The surface this minibinder covers is a largely helical patch on an HPr family protein of the phosphotransferase system from Electrothrix. Hydrophobic side chains lie exposed there, with acidic residues around them and the target's C-terminal tail nearby.

Target sequence: MKTVSWESTVTNPNGVHCRVAERLIKVIDEYEATVQIIDRGPPIDCTSILELLSLALVQGSRVRFTAQGLDAEQVVAAVEQVLSEPEPSEPEPHQNSPAQIQVQPEALKE

The 80-residue starting design: SNFKYKYRFTVSYISKGRKFTMTFLSPSDDKDDSAMFIIAVLLGIDPDDFETPEEMADAIVEQLKAEGKENVSVTPERLQ

The two are predicted to dock like this:
């Protein structure tokens, strides 16, 4: 079982919002690897969109990942690509939705 | 100030020993314009199966419980 650890910078101008988080989950699912984000708490699996959104990752955020599995080395490039690409063209930007998802950082709650 | 928004939805649960608490703001209780609609879609819940945000909140609770989350709470709060 291979384990890889790396750090990525979110270069996407809009950060890791709903569409980017969903894409990250879907891309990782194509690989035989468990990918986690490591911060000061227990690891966060990249399988839950709510948990990814809870991190409030913006452009410039530095994020530490681990990957474990047969495809651990291969998934690194896929994650880097998601965090650096503009949003996919078929989900076109449109006027802001009336409803807004505003994720409160854990520090505001605790 | 929250006077632009009519509802605040607080989602909290424990997953793998970590507590998550997230707050979502909605300008109306119209399900098509609500943060609950967006959350439901992201979780794979069909928002057309429900008529009110409270019904969607209950569905989100059941979905998160089905995914193995502990101490699940989805609390709508009217802001005005």

Every structure here is a prediction, and every verdict on binding is computed from those structures rather than measured. Each mutant is compared with the incumbent, the best design so far.

P27L changes a binder loop proline that rests on P98 in the target's tail. The mutant ranks about the same, so the starting design stays. Leucine touches target Q100 instead, apparently trading one tail contact for an equivalent one.

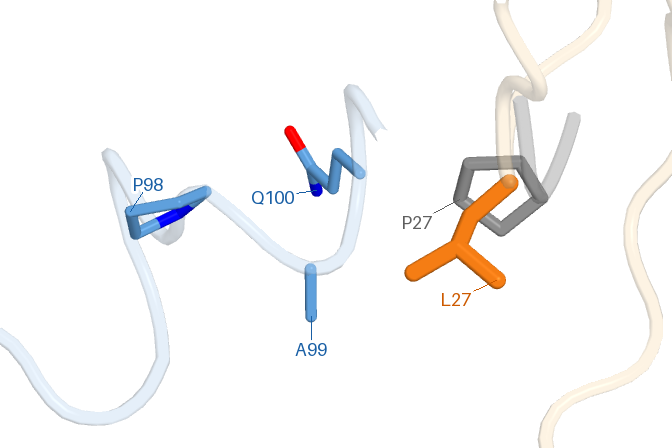
P27L near target P98, A99 and Q100, with the old side chain in gray, the new one in orange and target residues in blue. Dashes in these pictures mark polar contacts in a single prediction; a bond that most other predictions lack is treated as absent in the text.

Y13R replaces a tyrosine in the binder's first strand that lies against target E51 and hydrogen-bonds to it. The modelled interaction gets far weaker, and the change is dropped. No reliable bound arrangement emerges. Arginine could in principle pair with glutamate, but charge seems a poor substitute for the ring.

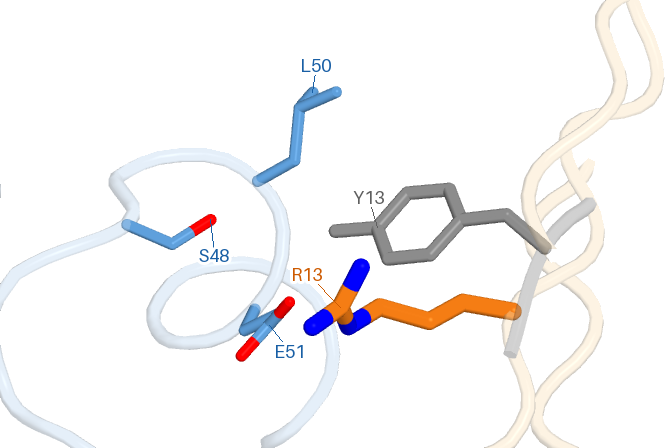
Y13R laid onto the earlier pose, with target S48, L50 and E51.

In the binder's first helix, L42F swaps out a leucine touching target C18 and I49. Predicted binding holds level, and leucine stays. Phenylalanine meets target E22 and I49, and binder F24 reaches target L50, but extra hydrophobic bulk seems to buy nothing.

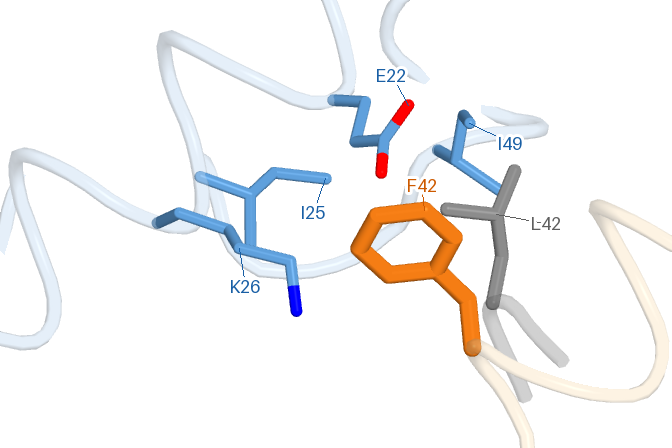
L42F with target E22, I25, K26 and I49, the old binder laid onto the new pose.

K19R alters a lysine in the binder's second strand that forms a salt bridge with target E110. The ranking hardly moves, and the change is set aside. Arginine finds no lasting partner, suggesting that the bridge to the target's last residue matters little.

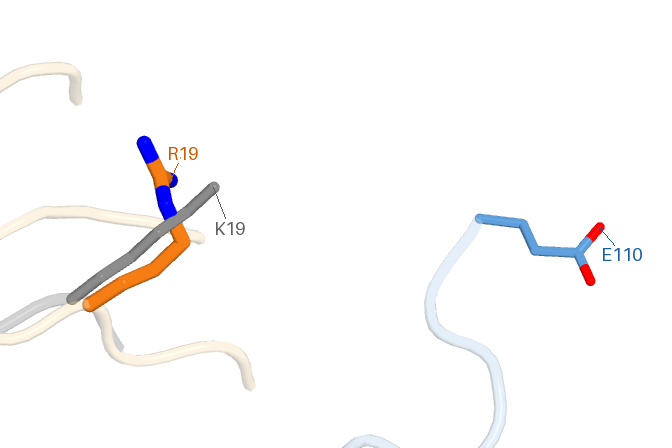
K19R with target E110.

Along the same strand, L25K replaces a leucine lying against target Q102. This is predicted to leave binding much as it is, so the incumbent stands. Lysine keeps the contact, probably through the hydrocarbon part of its side chain.

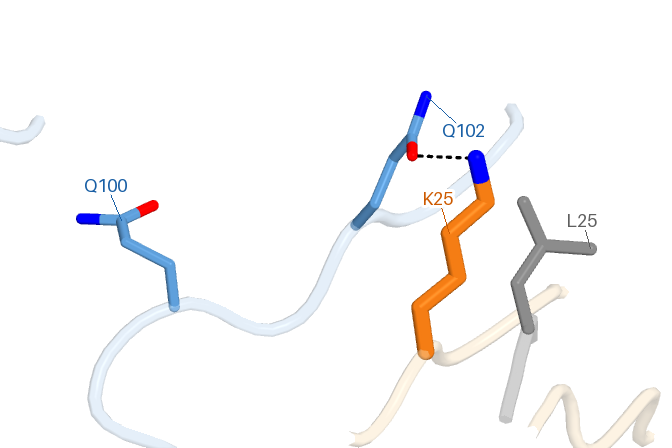
L25K with target Q100 and Q102.

D33S removes the charge from a binder loop residue that only grazes target P98 and A99. The mutant roughly ties with the incumbent and is not kept. Serine brushes target S97, and binder F24 picks up target L50, to no evident benefit.

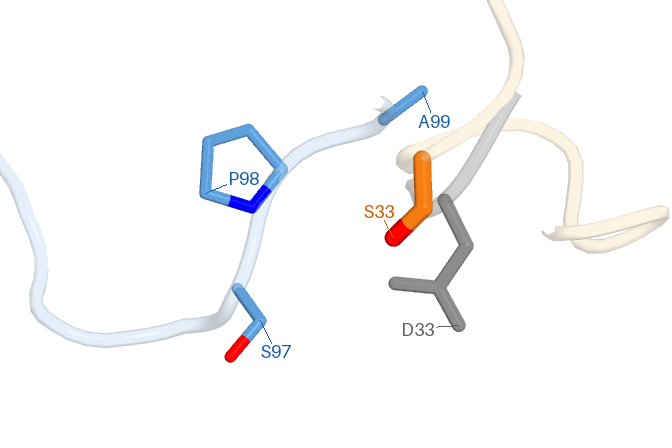
D33S with target S97, P98 and A99.

M22V shortens a second-strand residue of the binder that sits on target L50 and S54. The change is predicted to strengthen binding, and this mutant becomes the incumbent. Valine touches target S54 and V103, while binder Y5 gains packing and a hydrogen bond with target Q102, and binder F24 meets target L50. A compact, beta-branched side chain suits a strand and may let the surfaces fit more closely.

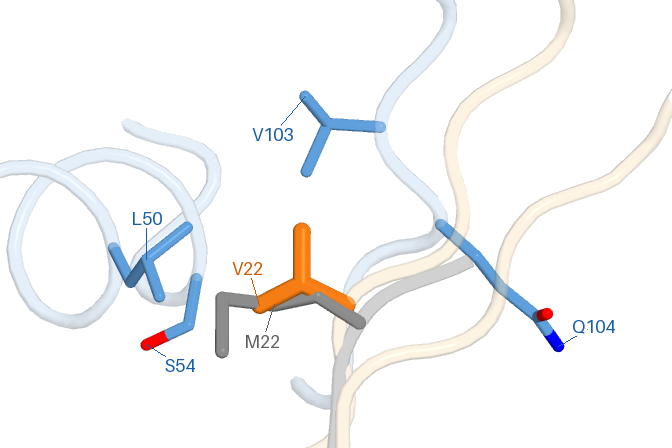
M22V with target L50, S54, V103 and Q104.

V22Y puts an aromatic ring where that valine contacts target S54 and V103. It ranks far worse, so valine stays. The binder no longer has a convincing placement, plausibly because tyrosine is too large for the space.

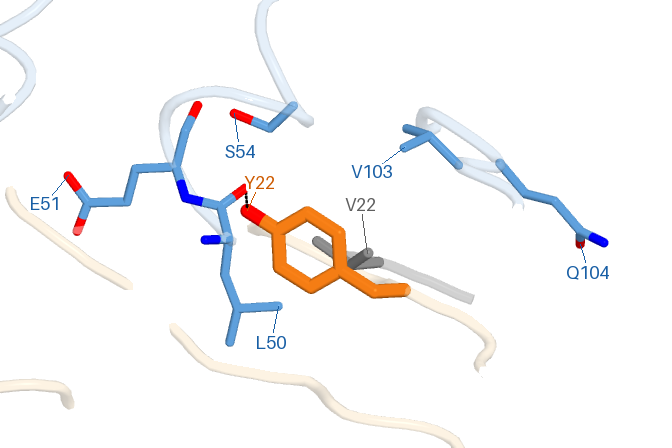
V22Y with target L50, E51, S54, V103 and Q104.

L25I moves the branch point of the binder leucine beside target Q102. The modelled interaction gets weaker, and leucine is retained. Isoleucine makes a backbone-to-backbone hydrogen bond with target Q100, and the binder shifts, bringing its I38 onto target C18. Binder Y5 and F24 lose their respective holds on target Q102 and L50, which may outweigh the gains.

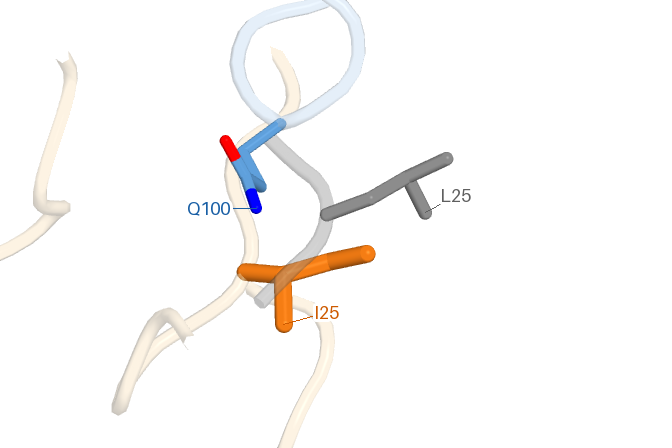
L25I with target Q100, the old binder laid onto the new pose.

Y13M replaces the binder tyrosine that now lies across target L50 and E51, still hydrogen-bonded to the latter. This is predicted to diminish binding and is discarded. Methionine keeps only L50, and the binder moves, its Y5 and I38 letting go of the target's tail. Hydrophobic contact alone seems to do just part of tyrosine's job.

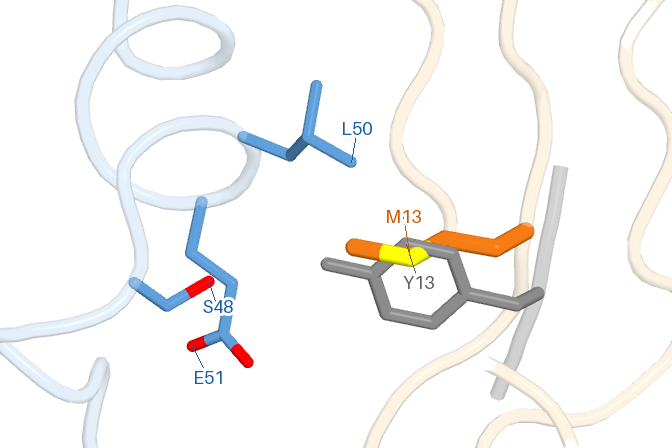
Y13M with target S48, L50 and E51.

Y13R is now tried with binder V22 in place, removing the same tyrosine from target L50 and E51. Predicted binding falls sharply, and the incumbent stands. With no dependable pose to inspect, the likeliest reading is that this site needs both the ring's packing and its hydroxyl.

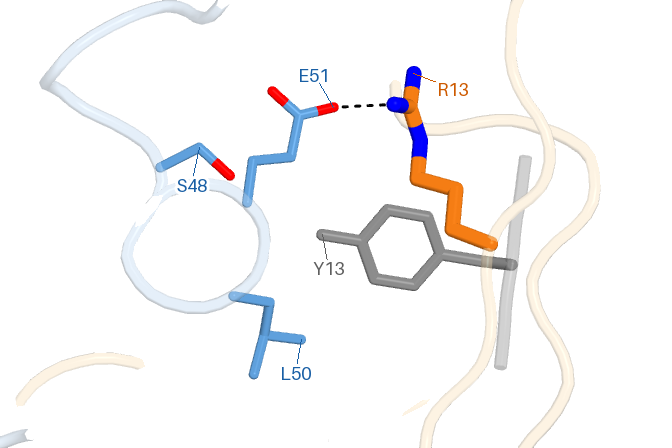
Y13R with target S48, L50 and E51.

L42H brings a polar ring to the binder's first helix, where leucine currently touches target E22 and I49. The modelled interaction gets much stronger, making this the new incumbent. Histidine keeps both neighbours and adds target I25. The binder resettles with its I38 on target C18 and E22 and its I39 on target L53, while binder Y5 and F24 give up target Q102 and L50. Since phenylalanine made no difference in the starting design, histidine's smaller size and polarity may be what helps the helix seat beside the acidic E22.

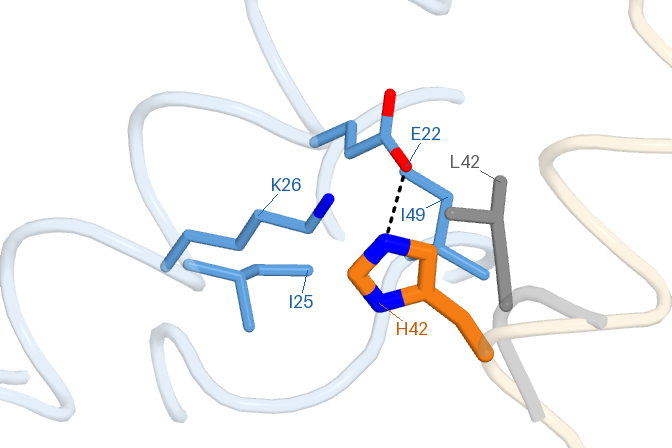
L42H with target E22, I25, K26 and I49, the old binder laid onto the new pose.

F20Y adds a hydroxyl to a second-strand binder ring nestled among target I44, E51 and S54. The mutant ranks far worse and is dropped. Tyrosine keeps those neighbours and even hydrogen-bonds to E51, but the pose changes. Binder V11 and F24 move onto target L50, and F24 takes over target L53 from binder I39. Accommodating the hydroxyl may pull the helix from its seat.

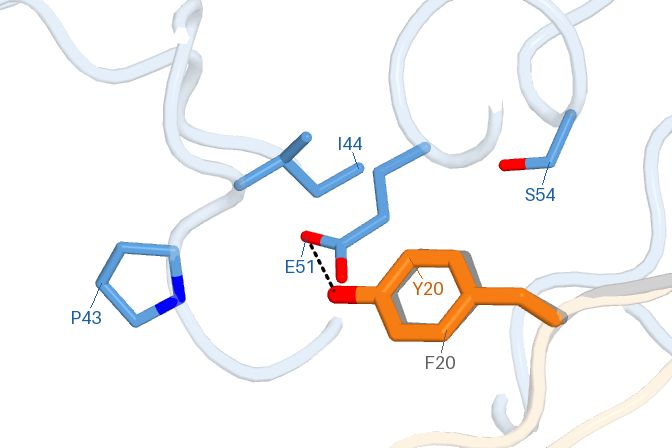
F20Y with target P43, I44, E51 and S54.

F20H puts a smaller, polar ring in that same spot among target I44, E51 and S54. It is predicted to weaken binding greatly, so phenylalanine remains. Histidine holds only S54, with a hydrogen bond, and in the shifted pose binder Y13 loses its bond to target E51. Both substitutions point to a preference for a fully nonpolar ring.

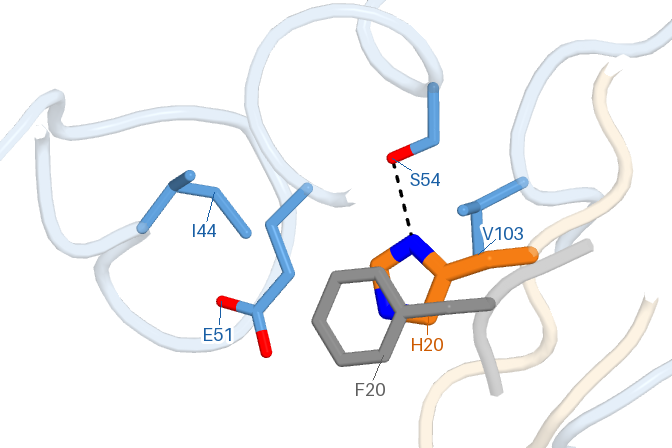
F20H with target I44, E51, S54 and V103.

V22T exchanges a methyl for a hydroxyl on the binder valine, which now contacts target L50, L53 and S54. The change is predicted to boost binding and is carried forward. Threonine sits against L50 and L53 and hydrogen-bonds to the backbone of L50. It probably preserves valine's compact fit while adding a polar anchor.

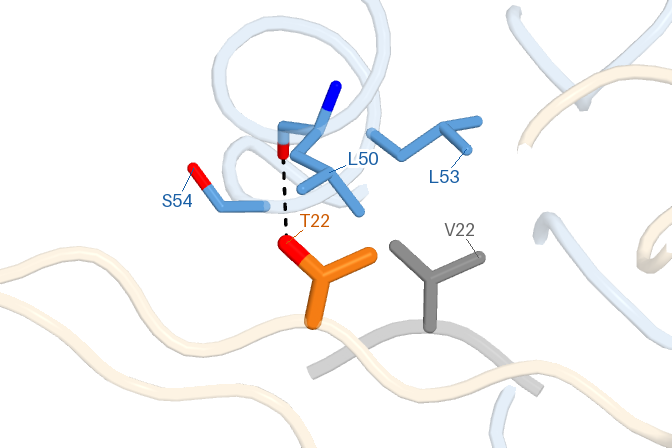
V22T with target L50, L53 and S54.

S15H enlarges a serine in the binder's first strand that just skims target E51. The modelled interaction becomes far weaker, and serine stays. No trustworthy pose results, perhaps because a ring crowds the area where binder Y13 and F20 meet that glutamate.

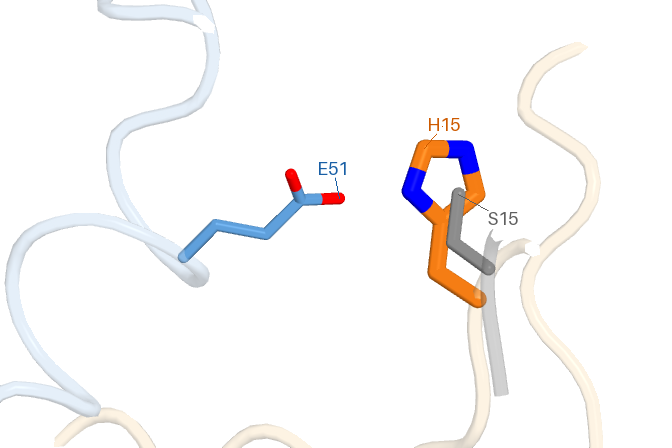
S15H laid onto the earlier pose, with target E51.

V41E puts a charge on a first-helix binder position with no consistent target contact. This mutant ranks far worse and is not kept. It has no well-defined pose, and the contacts do not explain why. Glutamate might disturb the binder's own fold or be repelled by the acidic target surface.

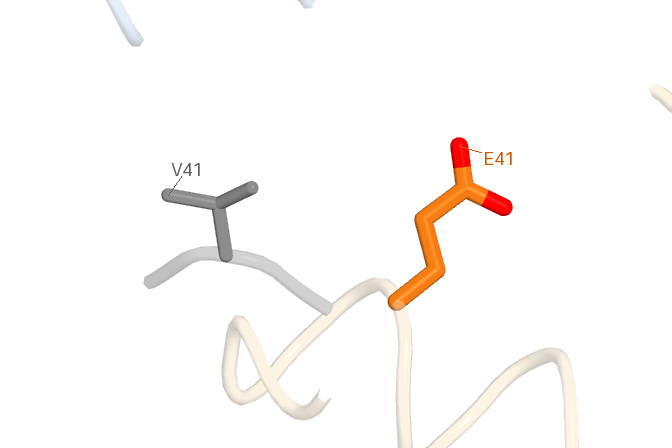
V41E laid onto the earlier pose, with no target residue close enough to draw.

In the binder's second helix, L64K replaces a leucine pressed against target L50. The change is predicted to diminish binding severely, and leucine is retained. Lysine only grazes target S48 and L50. As the binder shifts, its Y13, A35 and I39 lose target L50, C18 and L53, respectively. A charge is probably too costly to bury in this hydrophobic cluster.

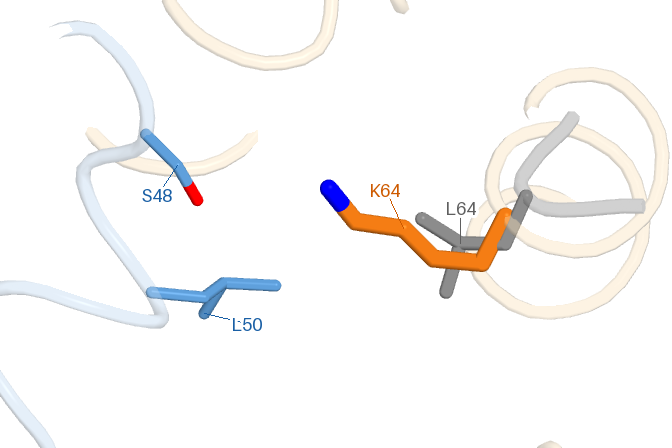
L64K with target S48 and L50.

The best design overall is M22T/L42H, which ranks far better than the start.

Its sequence: SNFKYKYRFTVSYISKGRKFTTTFLSPSDDKDDSAMFIIAVHLGIDPDDFETPEEMADAIVEQLKAEGKENVSVTPERLQ

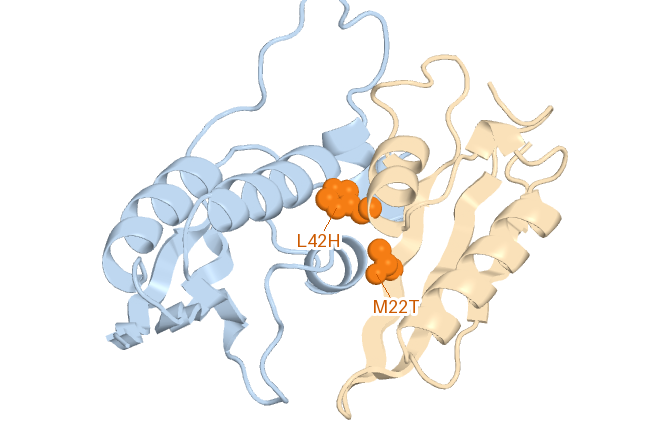
The whole final complex, with the target in pale blue, the binder in pale orange and the side chains that differ from the start as orange spheres.

The predictions favor a binder that covers the target's helical patch with closely fitting, mostly nonpolar side chains. Target L50 is the hub, surrounded by binder Y13, T22, I39, L43 and L64, while binder A35, I38 and I39 cover target C18. Charges belong at the rim, where binder K16, R18, K69 and D33 pair with target D45, D39, E51 and R19, respectively, though no mutant isolates these bridges. Contacts with the target's tail appear dispensable.

On the binder, the predicted preferences are tyrosine at 13 for packing plus a hydrogen bond, phenylalanine at 20, a small branched residue at 22 (ideally threonine), histidine at 42 and leucine at 64. They argue against bulky rings at 15 or 22, polar rings at 20, arginine at 13, glutamate at 41 and lysine at 64. A new hydrogen bond seems to help most when the packing around it stays intact.